The target is a DUF2314 domain-containing protein from Bosea.

Target sequence: MNRAIEQARKTLPDFVALYRAGTGERHAVKVAIPYDRGREHIWMNLTAVEGDVFIGRIANAPVHLDNLNRGDSYRTGSAMVSDWNYMSGGQMHGSYTTRVAIKKLSPTQVRELGLKLAPLP

Starting binder sequence: MEEMLKSKVLSEEEIKEGGYTVFRTDFEVEGEKVILYFYVKGKKVKRKYEMNVPEERKEKIKNEVFYLRFPLLDRILKKLQ

A model of the two together, with the target as the first chain:
């Protein structure tokens, strides 16, 4: 998992360049948000990038974050980003952490999840 | 160019039913109601869609609603251990 986060962070400037160029759709970043017992990694649908600040809306109801809800506006710096993705050509690009999480799954389980992942850059 | 469908998430719910954890998401897609279920028990997962649309539209709608619901997969993957 940590290696996937490192690769996501290493490629994050490329993702930002794609976002600014208007390439793809449904751009999102996974954000590591601290709480009293650790960090919760949660997806945020991206609405803007200003310098190194990522701005978006929280995509799911958090499990541990009491003061944050699905659909809330959120802002964070690049250091807090743990993954990214976008849709193009019917496939999901990025999602380095998702690819690690599915490695132990059977082909049947992956098909039932419905993932269509593009090759990593 | 693939056309983007006008779609949104209406609600999401996680429930327990008959030993399954059921993740239900309700969508509106081009004015039509669509429901996506994931049924999870142990290492087993199954998807189910409910929609009242012509057969030729179903595959595109399934792809659209699945990607809207992608952020849920992290929680589902934790259940699949």
């Amino acid at each position: 998992m940590n290696r996937a986060i490192e690769q996501a962070r290493k490629t994050l400037p490329d993702f930002v360049a794609l976002y600014r160029a208007g390439t793809g759709e449904r751009h999102a970043v996974k954000v590591a948000i601290p709480y009293d017992r650790g960090r919760e990694h949660i997806w945020m649908n991206l609405t803007a990038v200003e310098g190194d600040v990522f701005i978006g809306r929280i995509a799911n109801a958090p499990v541990h974050l009491d003061n944050l809800n699905r659909g809330d506006s959120y802002r964070t710096g690049s250091a807090m980003v743990s993954d990214w993705n976008y849709m193009s050509g019917g496939q999901m690009h990025g999602s380095y952490t998702t690819r690690v999480a599915i490695k132990k799954l059977s082909p049947t389980q992956v098909r039932e999840l419905g993932l269509k992942l593009a090759p990593l850059p | 160019m693939e056309e983007m469908l006008k779609s949104k998430v209406l609600s999401e719910e996680e429930i327990k039913e008959g030993g399954y954890t059921v993740f239900r998401t309700d969508f509106e897609v081009e004015g039509e109601k669509v429901i996506l279920y994931f049924y999870v028990k142990g290492k087993k997962v199954k998807r189910k869609y409910e929609m009242n649309v012509p057969e030729e539209r179903k595959e595109k709608i399934k792809n659209e609603v699945f990607y809207l619901r992608f952020p849920l997969l992290d929680r589902i993957l934790k259940k699949l251990q």

All structures and binding effects described here are predicted by computer, not measured in a laboratory.

The first candidate makes two changes to the binder, E12L and F38R, and the predicted outcome is a steep decline in binding. Originally, E12 forms a salt bridge with target R70, and F38 rests against target L113. The variant has no reliable pose, so any explanation is tentative, but it removes a charge pair and puts a charge beside a hydrophobic side chain.

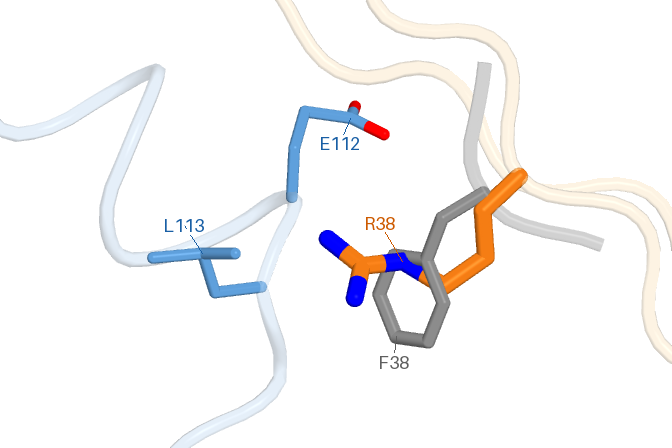
F38R near target E112 and L113, with the variant laid onto the earlier pose, the old side chain gray, the new one orange and target residues blue. Throughout, dashed lines are the polar contacts of just the one model drawn; some don't hold up in repeat predictions, and the text doesn't count them.

With E13K and R69H, the modelled grip is about as tight as before. Position 13 has no consistent target contact with either side chain, and histidine gives up only R69's faint touch on target N60. Neither seems to contribute much here, and the starting design remains the current lead.

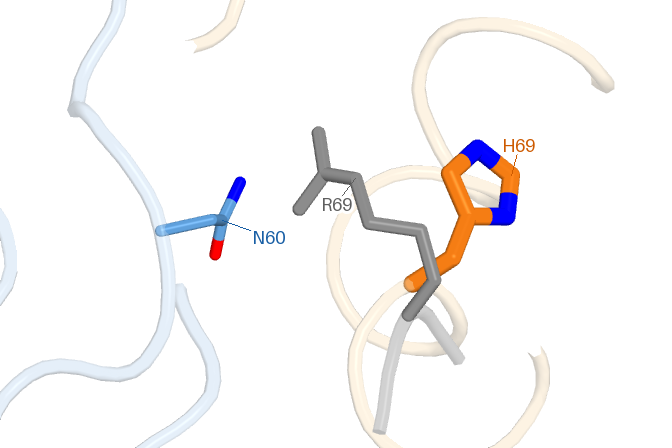
R69H beside target N60.

Under E12N and R47K, the interface is predicted to weaken. Asparagine loses the salt bridge to target R70. Binder R47 hydrogen-bonds to the backbone of target R111 and E112 and lies against L113, whereas lysine only grazes that stretch. Keeping the positive charge may not replace arginine's broad, hydrogen-bonding tip, though either change could be responsible.

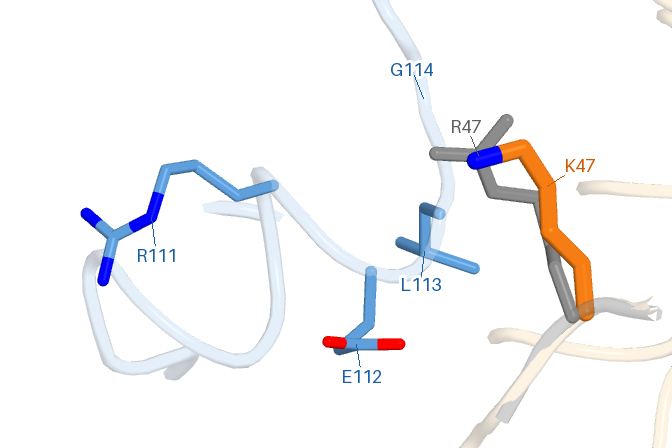
R47K with target R111, E112, L113 and G114.

The next candidate carries V45P and D74N, and computed binding declines. Proline keeps valine's contacts with target Q109 and L113, though it generally fits poorly in a strand. The clearer loss is at binder D74, whose salt bridge to target K30 and hydrogen bond to W43 fade to light contact. Asparagine has a similar shape but lacks the charge.

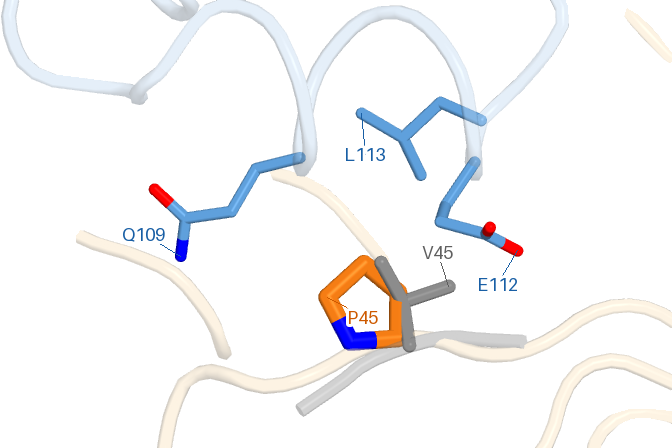
V45P with target Q109, E112 and L113.

The E64K and L77D variant's predicted grip is far looser, and its pose is uncertain. In the current lead, E64 pairs with target R26, and L77, on the binder's helix, leans on target I102. Reversing the first charge and putting an acid against a hydrophobic surface could both be costly.

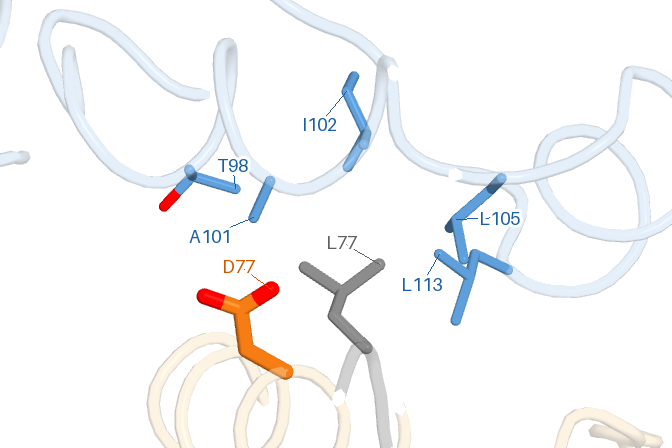
L77D among target T98, A101, I102, L105 and L113.

Under E64G and L68Y, the modelled interface is neither clearly stronger nor weaker. Glycine drops the salt bridge to target R26, while tyrosine lies against R26 as leucine did. That bridge looks dispensable, at least with the tyrosine present. The current lead stays.

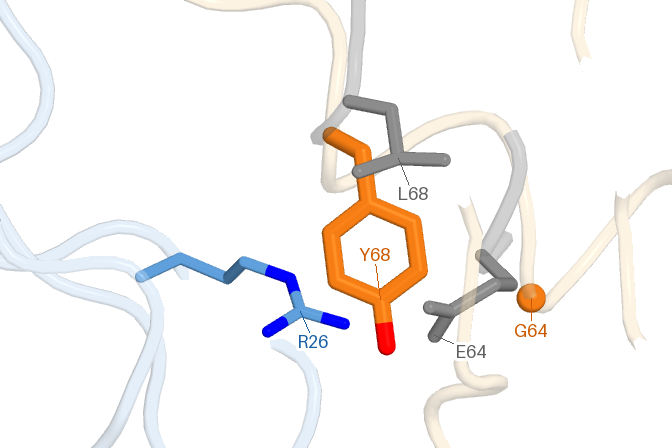
L68Y and E64G near target R26.

Next come V9I and F70K, and the predicted outcome is an improvement. On the binder's helix, F70 sits against target W43, M92, T98 and L115. Lysine keeps the M92 contact, lies along R26, N85 and M87, and hydrogen-bonds to N85 and the R26 backbone. Its carbon chain and charged tip plausibly suit this partly hydrophobic, partly polar site.

Binder R75 also gains a salt bridge with target E40. I9 only brushes target R70, where valine packed, but its share of the gain cannot be separated out. Both changes enter the current lead.

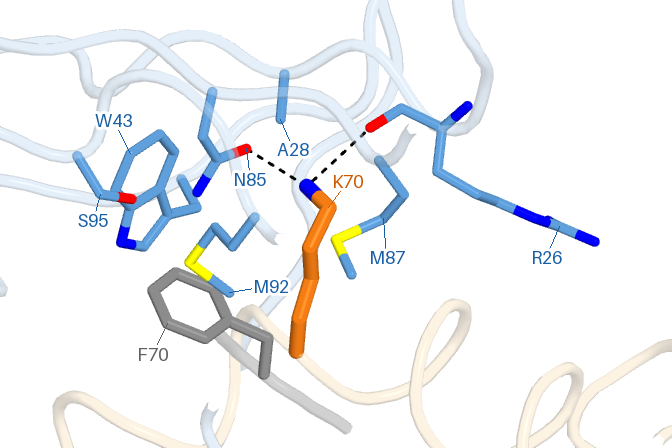
F70K among target R26, W43, N85, M87 and M92.

With R75E and Q81N, the computed grip loosens. Binder R75 pairs with target E40, rests on N60 and hydrogen-bonds to the A61 backbone. Glutamate instead bonds to N60 and pairs with target R70, while the binder's terminal N81 gains a backbone hydrogen bond to target K104. These new partners apparently do not make up for the old ones.

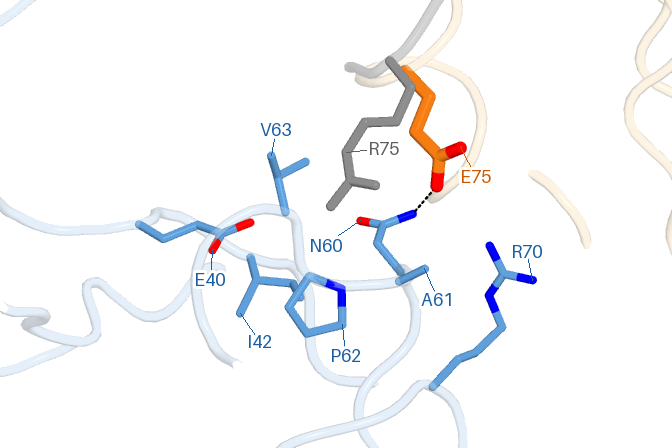
R75E with target E40, N60, A61 and R70.

Under K70R and L72V, the interface is expected to weaken. The binder's new arginine keeps target N85 and M92 and reaches W43 and N45, but loses M87 and the hydrogen bond to the R26 backbone. Valine gives up only a marginal contact with target N60. Positive charge alone may not be enough at binder position 70.

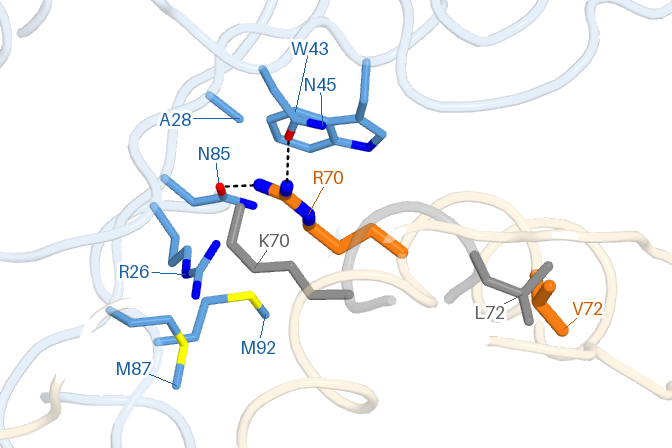
K70R and L72V, shown with target R26, W43, N45, N85, M87 and M92.

The binder next receives P71Y and R75T, and predicted binding declines. Tyrosine retains proline's contacts with target W43, A59 and N60. Threonine, much shorter than arginine, loses target E40 and A61 and hardly reaches N60, which makes it the likelier culprit.

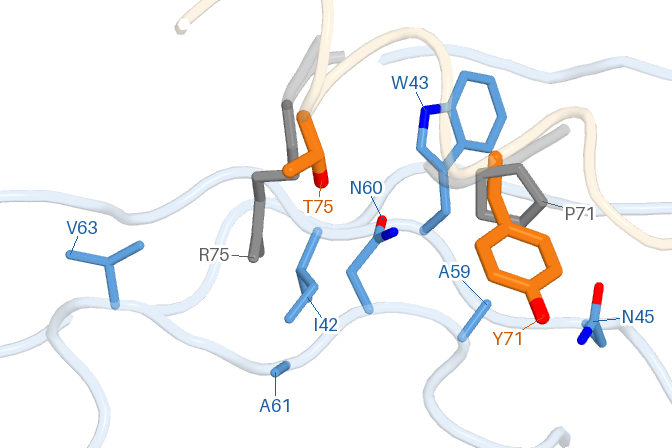
P71Y and R75T with target W43, A59, N60 and A61.

The M4F and L77Q variant's modelled grip is much looser. Phenylalanine loses methionine's contact with target E25. Binder L77 nestles against target A101, I102 and L105, which glutamine only skims, and the binder shifts position. Together with L77D, this suggests that the patch needs a nonpolar partner, although neither change is tested alone.

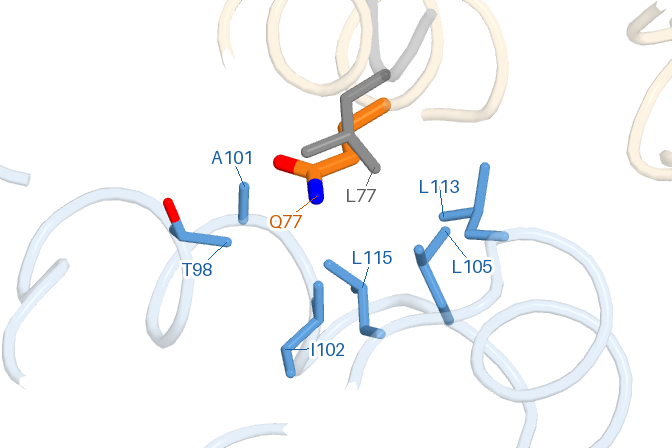
L77Q with target A101, I102, L105, L113 and L115.

Under Y37L and I76V, the predicted interface becomes stronger. Position 37, in a binder strand, has no lasting target contact before or after, and V76 meets target L113 just as isoleucine did. Elsewhere, binder R69 gains hydrogen bonds to target N60 and the A59 backbone, and R47 gains a backbone bond to target E112. The smaller side chains may let the binder settle differently, but their own contacts do not explain the gain. Both are carried into the current lead.

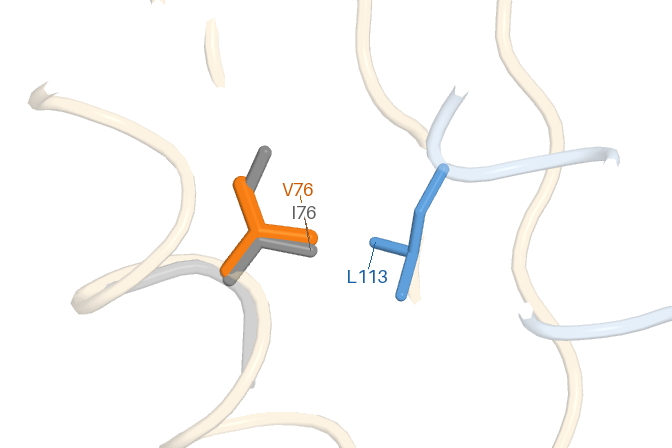
I76V beside target L113.

The next pair is R47K and R75S, and computed binding declines. Lysine stays against target L113 and bonds to its backbone, but loses the hydrogen bonds to R111 and E112. Serine makes no persistent contact, leaving target E40 without its binder partner. Both arginines seem useful for their reach and hydrogen bonding.

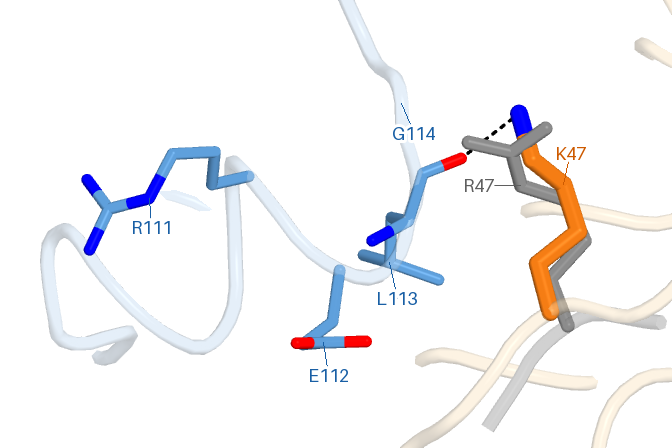
R47K alongside target R111, E112, L113 and G114.

With I9D and Q81V, the predicted grip is far looser. Aspartate gains a salt bridge with target R70, and valine rests on target K104, both previously just faint contacts. Binder R47, however, loses its bond to target R111 and its packing on L113. The local gains cannot explain so large a drop, and the cost may lie in that rearrangement.

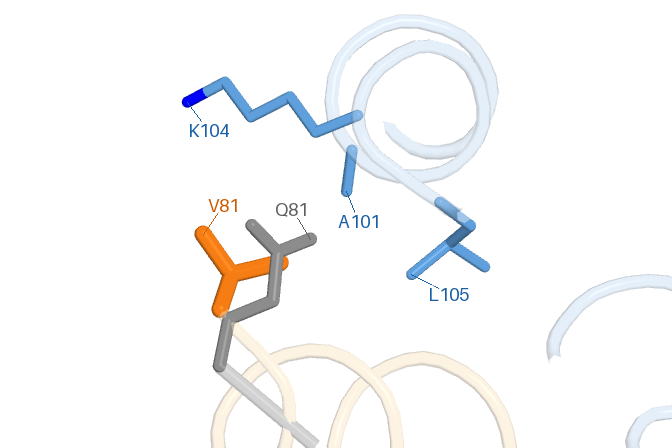
Q81V near target A101, K104 and L105.

Under K43F and R47Q, the modelled interface weakens sharply. Phenylalanine preserves the hydrogen bond from the binder's loop backbone to target Q109. Glutamine keeps only its own backbone bond to target E112, losing arginine's hold on the R111 and E112 backbone and on L113. That points toward position 47 without clearing the phenylalanine.

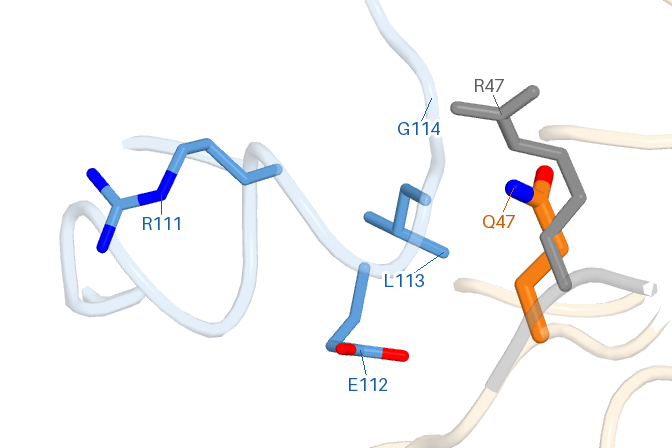
R47Q with target R111, E112, L113 and G114.

The following candidate has E12Y and Q81Y, and the expected outcome is a large decline. Y81 gains packing against target A101 and K104, but Y12 loses target R70 altogether, and binder R47 slips off target L113. Extra contact at the binder's tail seems a poor trade for these losses.

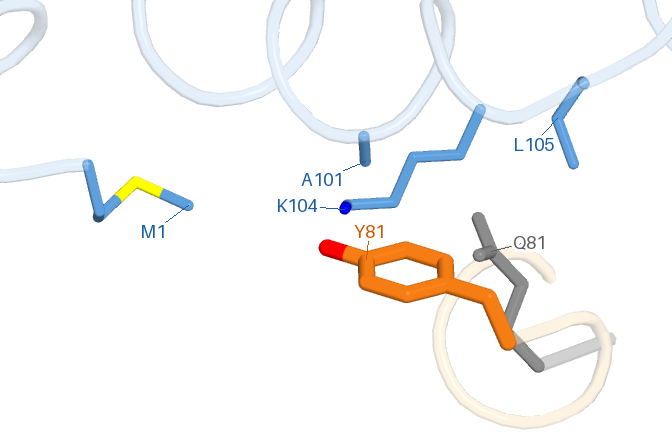
Q81Y near target A101, K104 and L105.

The R47E and R69Y variant's computed grip is much looser. Glutamate retains only its backbone bond to target E112 and brings a negative charge near that acidic residue. Tyrosine loses R69's hydrogen bonds to target A59 and N60. R69H was tolerated before those bonds formed, so it cannot tell us how much they matter now.

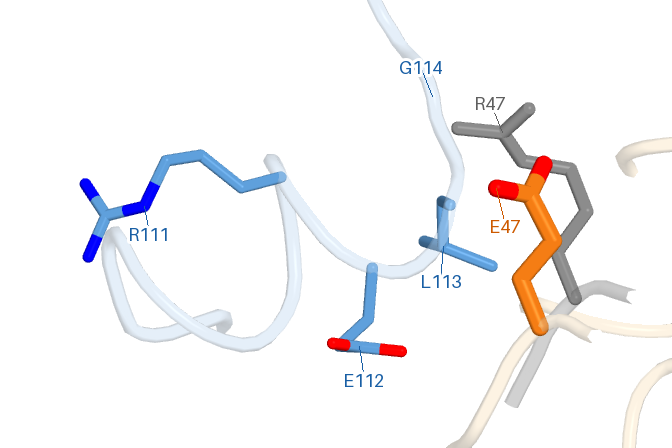
R47E with target R111, E112, L113 and G114.

Under K46R and K70I, the interface is predicted to become far weaker. Binder position 46 only grazes target E112 either way. Isoleucine keeps the hydrophobic contacts with target M87 and M92 but cannot make lysine's hydrogen bonds to N85 and the R26 backbone. Like the earlier phenylalanine, it appears to satisfy only the nonpolar part of the site.

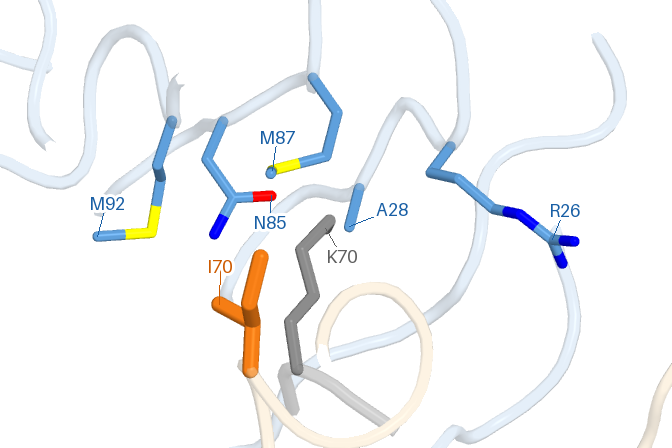
K70I among target R26, N85, M87 and M92.

With K43M and K46Q, predicted binding is essentially unchanged. Methionine keeps the backbone bond to target Q109 and adds contact with K104, while glutamine stays at the fringe of target E112. Neither lysine's charge seems essential, and the current lead stands.

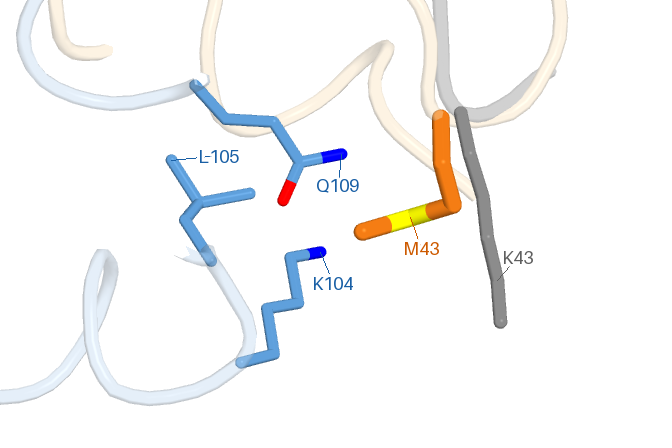
K43M with target K104, L105 and Q109.

The best design overall carries V9I, Y37L, F70K and I76V. It is predicted to bind far better than the start, with a confidently modelled interface.

Final binder sequence: MEEMLKSKILSEEEIKEGGYTVFRTDFEVEGEKVILLFYVKGKKVKRKYEMNVPEERKEKIKNEVFYLRKPLLDRVLKKLQ

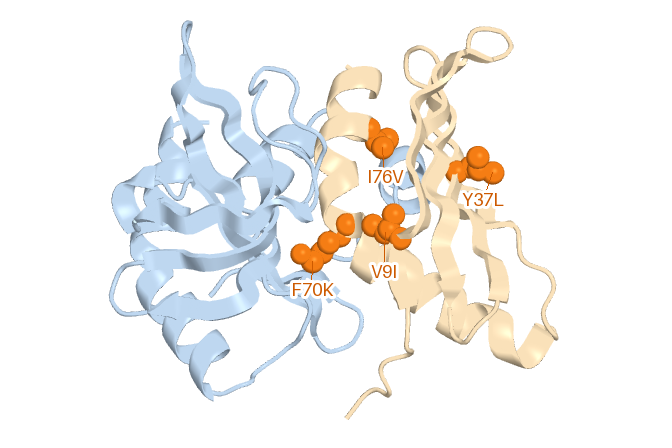
The final complex, with the target pale blue, the binder pale orange and the side chains that differ from the start as orange spheres.

For this target, the predictions favor a helix and neighboring strands that combine hydrophobic packing with well-placed polar groups. Because changes come in pairs, the preferences at single positions are inferences.

On the binder's helix, position 70 does best with lysine, which lies across target M87 and M92 while bonding to N85 and the R26 backbone. Arginine at 75 pairs with target E40, and aspartate at 74 serves target K30 and W43. Leucine at 77 covers target I102, and the nonpolar F38, V76 and L80 gather around target L113. On the strands, the predictions favor arginine at 47, bonding to the backbone of target R111 and E112, and glutamate at 12, facing target R70.

They argue against polar residues at 77, purely hydrophobic ones at 70, and replacing E12, R47, D74 or R75, even with a close relative. Binder positions 13, 43, 46, 64 and 68 each tolerate at least one substitution. Added contacts at position 81 never accompany better predicted binding, so the priority is to preserve the central hydrogen bonds, charge pairs and packing.